The target was the bacterial leucine-responsive regulatory protein: MIRGYRAHLDPGCLGFNFSALVFVTMREGDRQAVEAFENAMLDIPQVIQAQRLFGDPDYLLHVIARDLPAFQRLYDERLSALPGVQRLTSTLVMKSVVQDRPFLPL

The starting antibody Fv was: VH: QVQLVQSGAEVKKPGASVKVSCKAFGYDFLLLGAHWVRQAPGQGLEWVGWIRLLTGKTKYAQKFQGRVTMTRDTSISTAYMELSRLRSDDTAVYYCARQELEDFHNTMGVWGQGTMVTVSS VL: DIQMTQSPSSVSASVGDRVTIACRASQDISKYLNWYQQRPGKAPQLLIYAADNLESGVPSRFSGSGSGTDFTLTINSLQPEDFATYYCQQTKRSPFTFGGGTKLEIK

Predicted complex (target, then binder):
């Protein structure tokens, strides 16, 4: 199934030059804990992608910000306060080697 | 200077739909969210929902779930709210409001002028 | 959903008076509370964000305080242009609900 193509929005062109991957380990894995976390996380617009993972960690979040100070404030105010979180690990995106490549048959 | 300009007033019959537009000027449109808020005559403010303009993802207040659709067209810097199966108690001024850039508190700092939607037989 | 209760629903005061408006949340919202002013026939305008931060261009006679569930908007030395309706809004968790409003009437 092809999902179609549409214009890609480059956060850098909009002044969002900072990108981080945030790995989330949950304290509890039950349905109530998962629902509370996901609902709270969805209220954070700087999270532009979120994936539930098998194993550890439990989630991968793609987080954008204007710069490092803005990311630090977002981290301290919103990300660290997400319900049910045991651990957050942030890794900066150093370089995008492949970005938004279409999934086409060869 | 940042502005949000909304479409003009609408008069609708019960059961119809209305689509209100909100065009942004003097501003990077893809800031983090566009909110929609309504106000019935003589009443308070009621949050309808929001759309995250970068991703197009939406959240709606439960009372509007299934009747409201929020979209955007990034090429013309315009957000839309469509409300279907209109009832007389949907008569209100509908505002769009922008979440401030880098605001972690989901603050609605810039408001459109409002669009009056009247639903009457 | 988080319920926001504002009091009083209306208040009459004279120019120069100090006015206090209360807002209570049904659960802990930390400092995720904003205050808006709406003058008759106009769109709302942001006054205070994050409970106690004054928006740029807002006169210093306005102040906010509180955390958790109980919040206060204070207007020191009321001016004629302060005749308006004031709304609190929680932004901790969607739906981002408003208080019922407080109408301030100048005697």

The site combined a nonpolar patch (Leu9, Leu14, Phe16, Ile48), a helix end and loop running from Leu42 to Gln46, and a charged helix bearing Arg73, Glu77 and Arg78. Antibody residues are marked HC (heavy chain) or LC (light chain), unmarked residues are the target's, and numbering is sequential along each chain. All structures and outcomes here were computed rather than measured, and real binding may differ.

## Mutant 1

HC N106W + LC S30R + LC F96Y scored far below the starting design, the first baseline. HC Asn106 in CDR-H3 had grazed Asp43, Pro45 and Arg78, LC Phe96 in CDR-L3 had rested on Asp43, and LC Ser30 in CDR-L1 had no stable partner. The mutant could not be placed reliably, so its contacts were unknown.

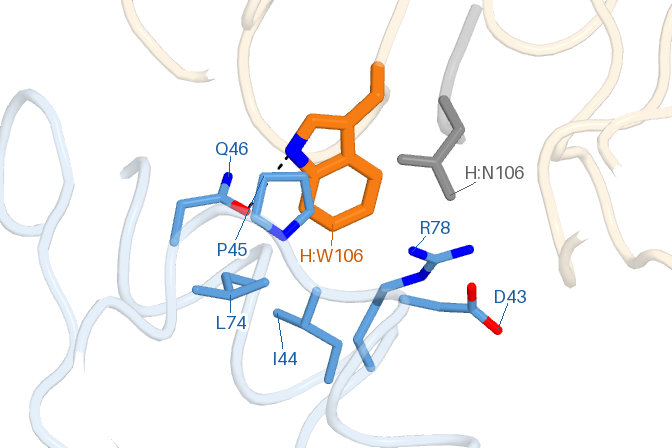
HC N106W is shown near Asp43, Pro45 and Arg78, with the old side chain gray, the new one orange and target residues blue. The close-ups each come from a single predicted structure, whose polar contacts are dashed; the discussion ignores those that don't recur across predictions.

## Mutant 2

For HC L30N + HC R52H + HC N106W, the predicted effect was strongly negative. HC Leu30 in CDR-H1 had covered Leu9 and Leu14, while HC Arg52 in CDR-H2 had hydrogen-bonded to the Leu42 backbone. Polar asparagine may have suited those leucines poorly, but no dependable structure emerged.

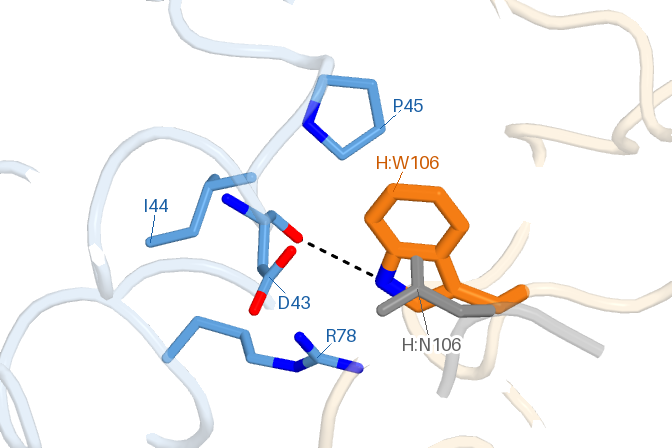
HC N106W is drawn with Asp43, Pro45 and Arg78.

## Mutant 3

HC R52G + HC T55S + LC F96W fell far below the baseline, with an uncertain placement. The CDR-H2 mutations removed atoms that had met Leu42, Pro45 and Ile48, while tryptophan added bulk beside Asp43. Either lost packing or crowding could have contributed.

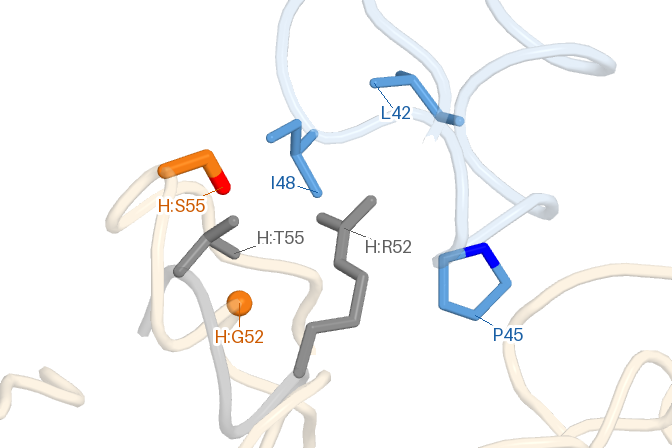
HC R52G + HC T55S appear with Leu42, Pro45 and Ile48.

## Mutant 4

HC R52N + HC F104Y + HC N106W had a large negative predicted effect. HC Phe104 in CDR-H3 had lain against Arg73, Leu74 and Arg78, and HC Arg52 against Pro45. Without a trustworthy new pose, the contacts could not explain the drop.

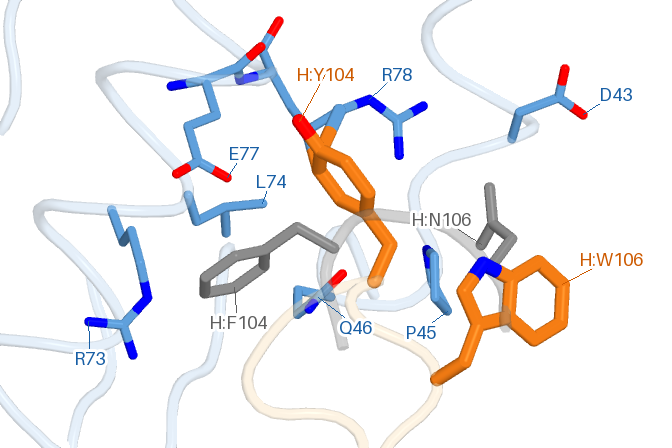
HC F104Y + HC N106W appear with Pro45, Arg73, Leu74 and Arg78.

## Mutant 5

HC K59L + HC L101W + HC F104M scored far below the baseline and found no settled orientation. Leucine could not reproduce the salt bridge from HC Lys59 in CDR-H2 to Asp43. In CDR-H3, the leucine against Phe16 became much larger, and the ring against Leu74 disappeared.

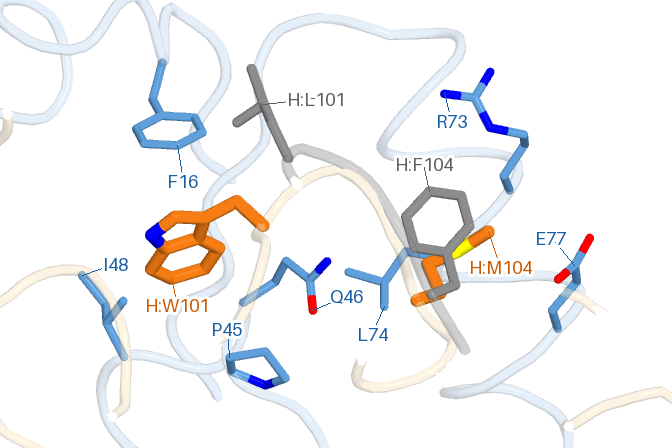
HC F104M + HC L101W are drawn with Phe16, Arg73 and Leu74.

## Mutant 6

The predicted effect of HC L101E + HC N106F + LC F96N was sharply negative. A charge replaced the nonpolar partner of Phe16, and around Asp43 one ring was added and another removed. Burying glutamate may have been costly, though the modelled complex was too doubtful to tell.

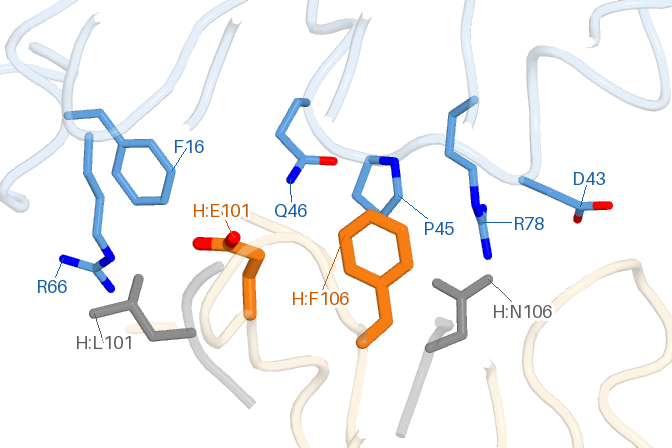
HC L101E + HC N106F appear with Phe16, Asp43 and Pro45.

## Mutant 7

HC L30I + HC W50S + LC Y32R landed far below the baseline, without a credible pose. HC Trp50 in CDR-H2 had covered Asp43 and Pro45, a surface serine could hardly span. LC Tyr32 in CDR-L1 had leaned on Arg78, which might repel another arginine. The change beside Leu9 and Leu14 was chemically milder.

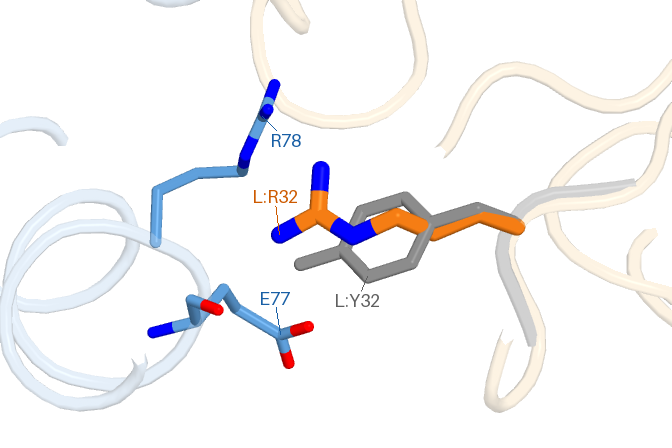
LC Y32R, overlaid on the earlier design's pose, is shown with Glu77 and Arg78.

## Mutant 8

HC K57N + LC K92L + LC F96Y scored above the baseline, and all three mutations were carried forward. LC Tyr96 kept a ring against Asp43 and added a hydrogen bond to it. LC Leu92 in CDR-L3 gained a backbone hydrogen bond to Arg78, perhaps because removing lysine eased charge repulsion. HC position 57 in CDR-H2 made no lasting contact before or after. The tyrosine had also been in mutant 1, so it did not guarantee a gain.

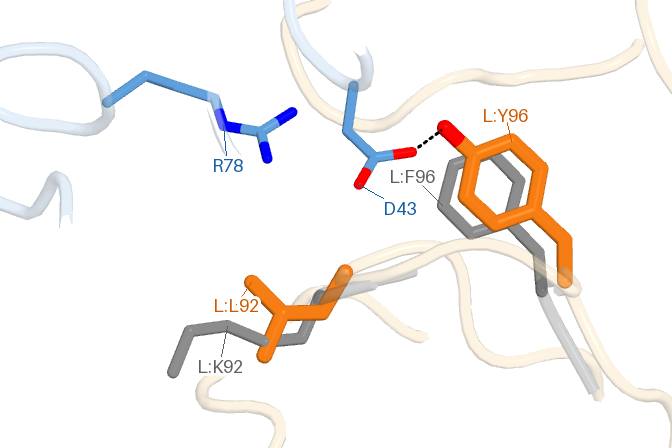
LC K92L + LC F96Y appear with Asp43 and Arg78.

## Mutant 9

HC R52M + LC Y32N + LC Y96Q scored far below the new baseline. The replaced residues had hydrogen-bonded to the Leu42 backbone, to Glu77 and Arg78, and to Asp43, respectively. Methionine lacks a side-chain donor and the amides may have lacked reach, but the new arrangement was unresolved.

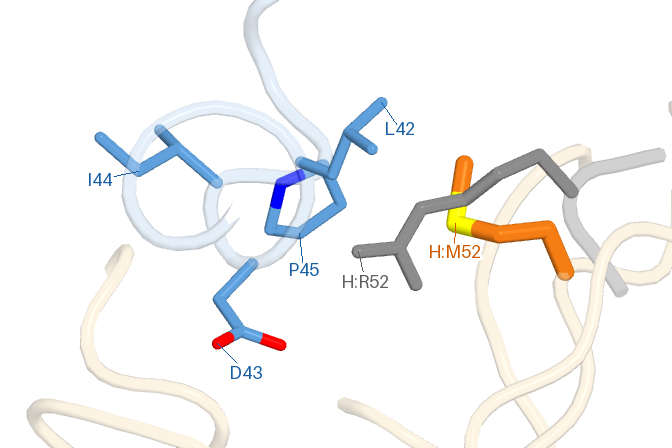
HC R52M is drawn with Leu42 and Pro45.

## Mutant 10

With HC L31S + HC R52H + HC M108L, the predicted effect was positive, and this became the baseline. HC His52 stayed against Pro45 and hydrogen-bonded to its backbone instead of that of Leu42, plausibly a good match for a compact ring, although mutant 2 had carried it too. HC Ser31 in CDR-H1 gave up Leu14 and Phe16, while neighbouring HC Leu32 picked up Phe16. HC position 108 in CDR-H3 still had no regular target contact.

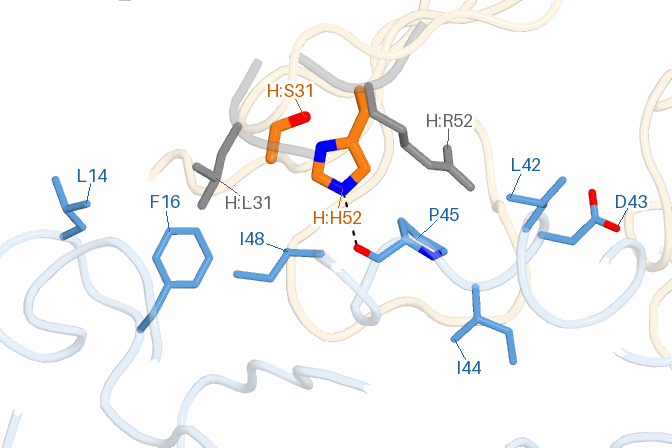
HC R52H + HC L31S appear with Leu14, Phe16, Leu42 and Pro45.

## Mutant 11

HC L101I + HC F104Y + HC N106W came in below the baseline. HC Ile101 kept Phe16 but lost Arg66 and a backbone hydrogen bond to Gln46. HC Tyr104 reached Ala70, and HC Trp106 traded a hydrogen bond to the Asp43 backbone for packing around Pro45. Light-chain hydrogen bonds to Arg78 also vanished, so polar losses may have outweighed the added packing.

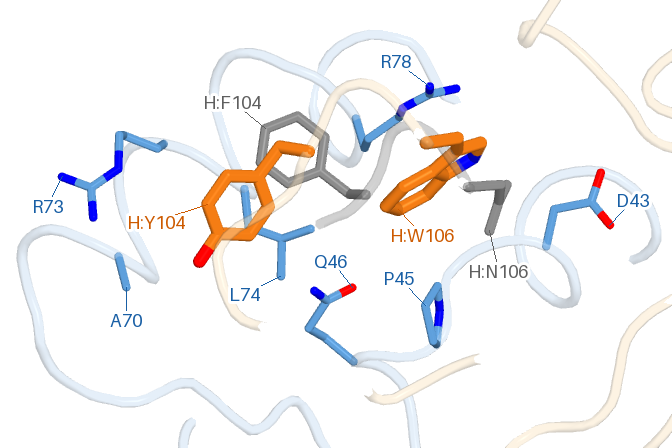
HC F104Y + HC N106W are shown with Asp43, Pro45, Ala70 and Arg78.

## Mutant 12

HC L30Y + HC L54F + HC E102V had a negative predicted effect. HC Tyr30 met Leu14, and HC Phe54 in CDR-H2 spread further across the nonpolar patch. However, HC Val102 in CDR-H3 lost the salt bridges to Arg66 and Arg73, and HC Leu101 left Phe16. Wider coverage apparently did not compensate.

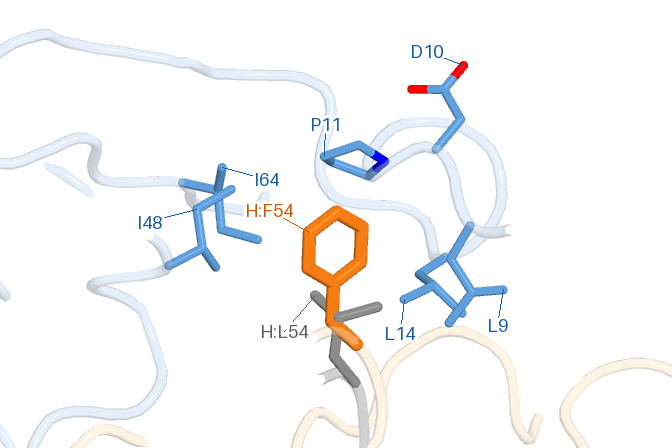
HC L54F is drawn with Leu9, Pro11, Leu14 and Ile48.

## Mutant 13

HC Q99F + HC L101D + LC Y32F scored below the baseline. HC Phe99 in CDR-H3 settled onto Pro45, but HC Asp101 lost Phe16 and Gln46 and only brushed Arg66. LC Phe32, lacking the hydroxyl, no longer hydrogen-bonded to Arg78. Either loss could have mattered.

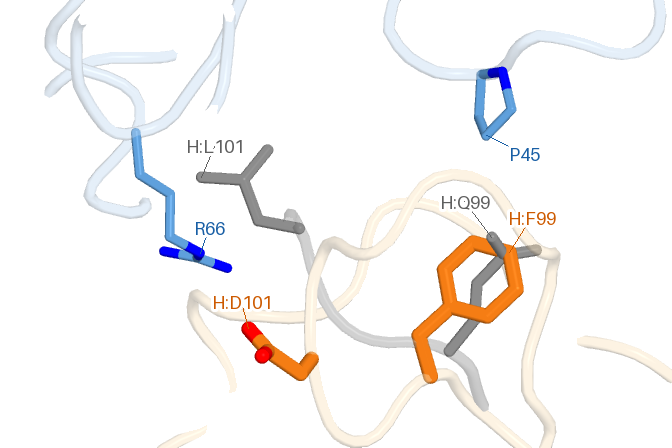
HC L101D + HC Q99F appear with Pro45 and Arg66, the old binder overlaid on the new pose.

## Mutant 14

For HC L54I + HC Q99Y + LC S94D, the predicted effect was negative. HC Ile54 exchanged Leu9 and Ile48 for Leu14, and HC Tyr99 reached Pro45. LC Asp94 in CDR-L3 kept its backbone hydrogen bond to Asp43 but brought two negative charges together, a likely penalty. Backbone hydrogen bonds to Gln46 and Arg78 were lost elsewhere.

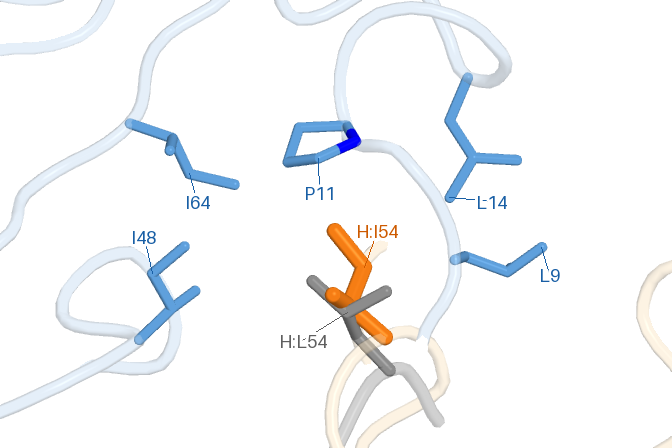
HC L54I is shown with Leu9, Leu14 and Ile48.

## Mutant 15

HC H52D + HC T55M + HC E102S dropped far below the baseline and gave no reliable complex. Aspartate could neither donate histidine's hydrogen bond nor offer Pro45 a ring, methionine lengthened the partner of Ile48, and serine removed the charge facing Arg66 and Arg73. Their shares could not be separated.

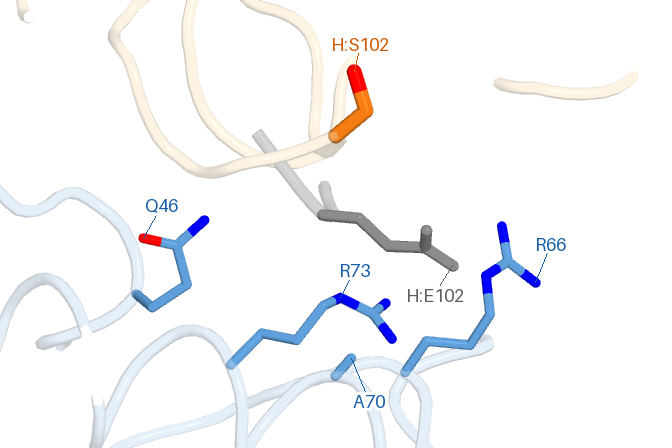
HC E102S, overlaid on the earlier design's pose, appears with Arg66 and Arg73.

## Mutant 16

HC Q99L + HC F104Y + HC N106W scored above the baseline and replaced it. HC Leu99 and HC Trp106 both pressed against Pro45, which HC Gln99 had only skimmed. HC Tyr104 held Arg73, Leu74 and Glu77 but released Arg78. HC Asp103 gained a salt bridge to Arg73 as HC Glu102 lost its bridge to Arg66.

Mutant 11 had made the same two aromatic mutations on the same baseline. The difference therefore lay in adding HC Leu99, keeping HC Leu101, or both, possibly through a snugger nonpolar enclosure of the proline.

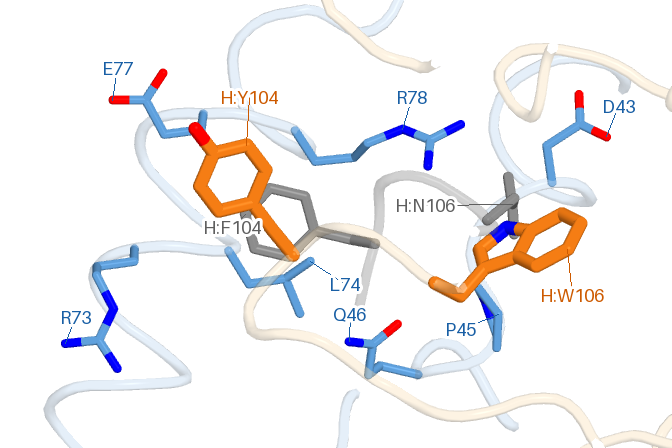
HC F104Y + HC N106W are drawn with Pro45, Arg73, Leu74 and Glu77.

## Mutant 17

The predicted effect of HC L101I + HC Y104F + LC Y32F was negative. HC Phe104 regained the backbone hydrogen bond to Arg78, and LC Phe32 stayed against that residue. HC Ile101 kept Phe16 but lost Pro45 and Gln46, suggesting that branching nearer the backbone fitted less well.

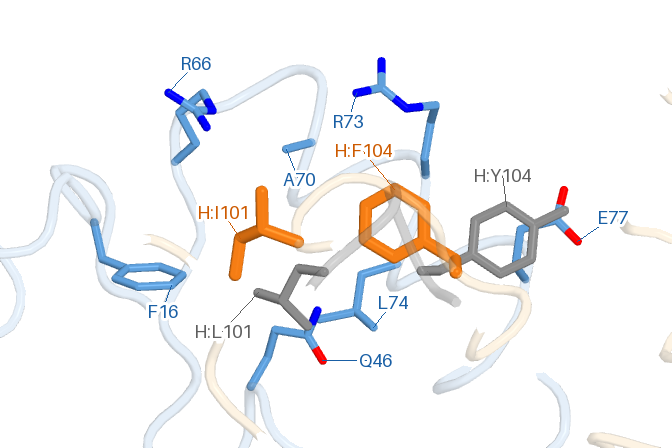
HC Y104F + HC L101I appear with Phe16, Gln46, Arg73 and Leu74.

## What the predictions favored

The best design was mutant 16, which also carried the mutations of mutants 8 and 10 and scored far above the start: VH: QVQLVQSGAEVKKPGASVKVSCKAFGYDFLSLGAHWVRQAPGQGLEWVGWIHLLTGNTKYAQKFQGRVTMTRDTSISTAYMELSRLRSDDTAVYYCARLELEDYHWTLGVWGQGTMVTVSS VL: DIQMTQSPSSVSASVGDRVTIACRASQDISKYLNWYQQRPGKAPQLLIYAADNLESGVPSRFSGSGSGTDFTLTINSLQPEDFATYYCQQTLRSPYTFGGGTKLEIK

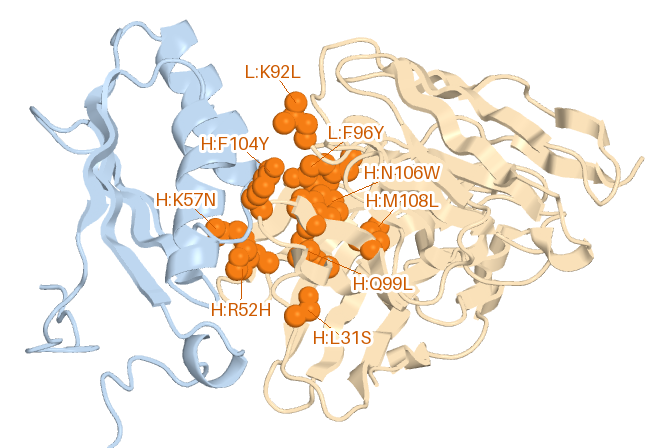
The final complex is shown with the target pale blue, the binder pale orange and side chains changed from the start as orange spheres.

Because mutations always came in groups, preferences at single positions remain inferences. The predictions favored surrounding Pro45 with rings and leucines: HC Leu32, HC Trp50, HC His52, HC Leu99, HC Leu101 and HC Trp106. Leucines at HC 30 and HC 54 covered the nonpolar patch, and an aromatic ring at HC 104 lay along Arg73 and Leu74. Polar partners completed the interface, with LC Tyr96 and the LC Ser94 backbone at Asp43, HC Asp103 at Gln46 and Arg73, and the LC Leu92 backbone at Arg78.

The predictions disfavored every mutant that replaced HC Leu101, HC Glu102 or LC Tyr32, removed the ring at LC 96, placed an acid at LC 94, or used anything but arginine or histidine at HC 52. Added bulk alone was no recipe: HC Trp106 featured in a gain only alongside HC Leu99 and HC Leu101.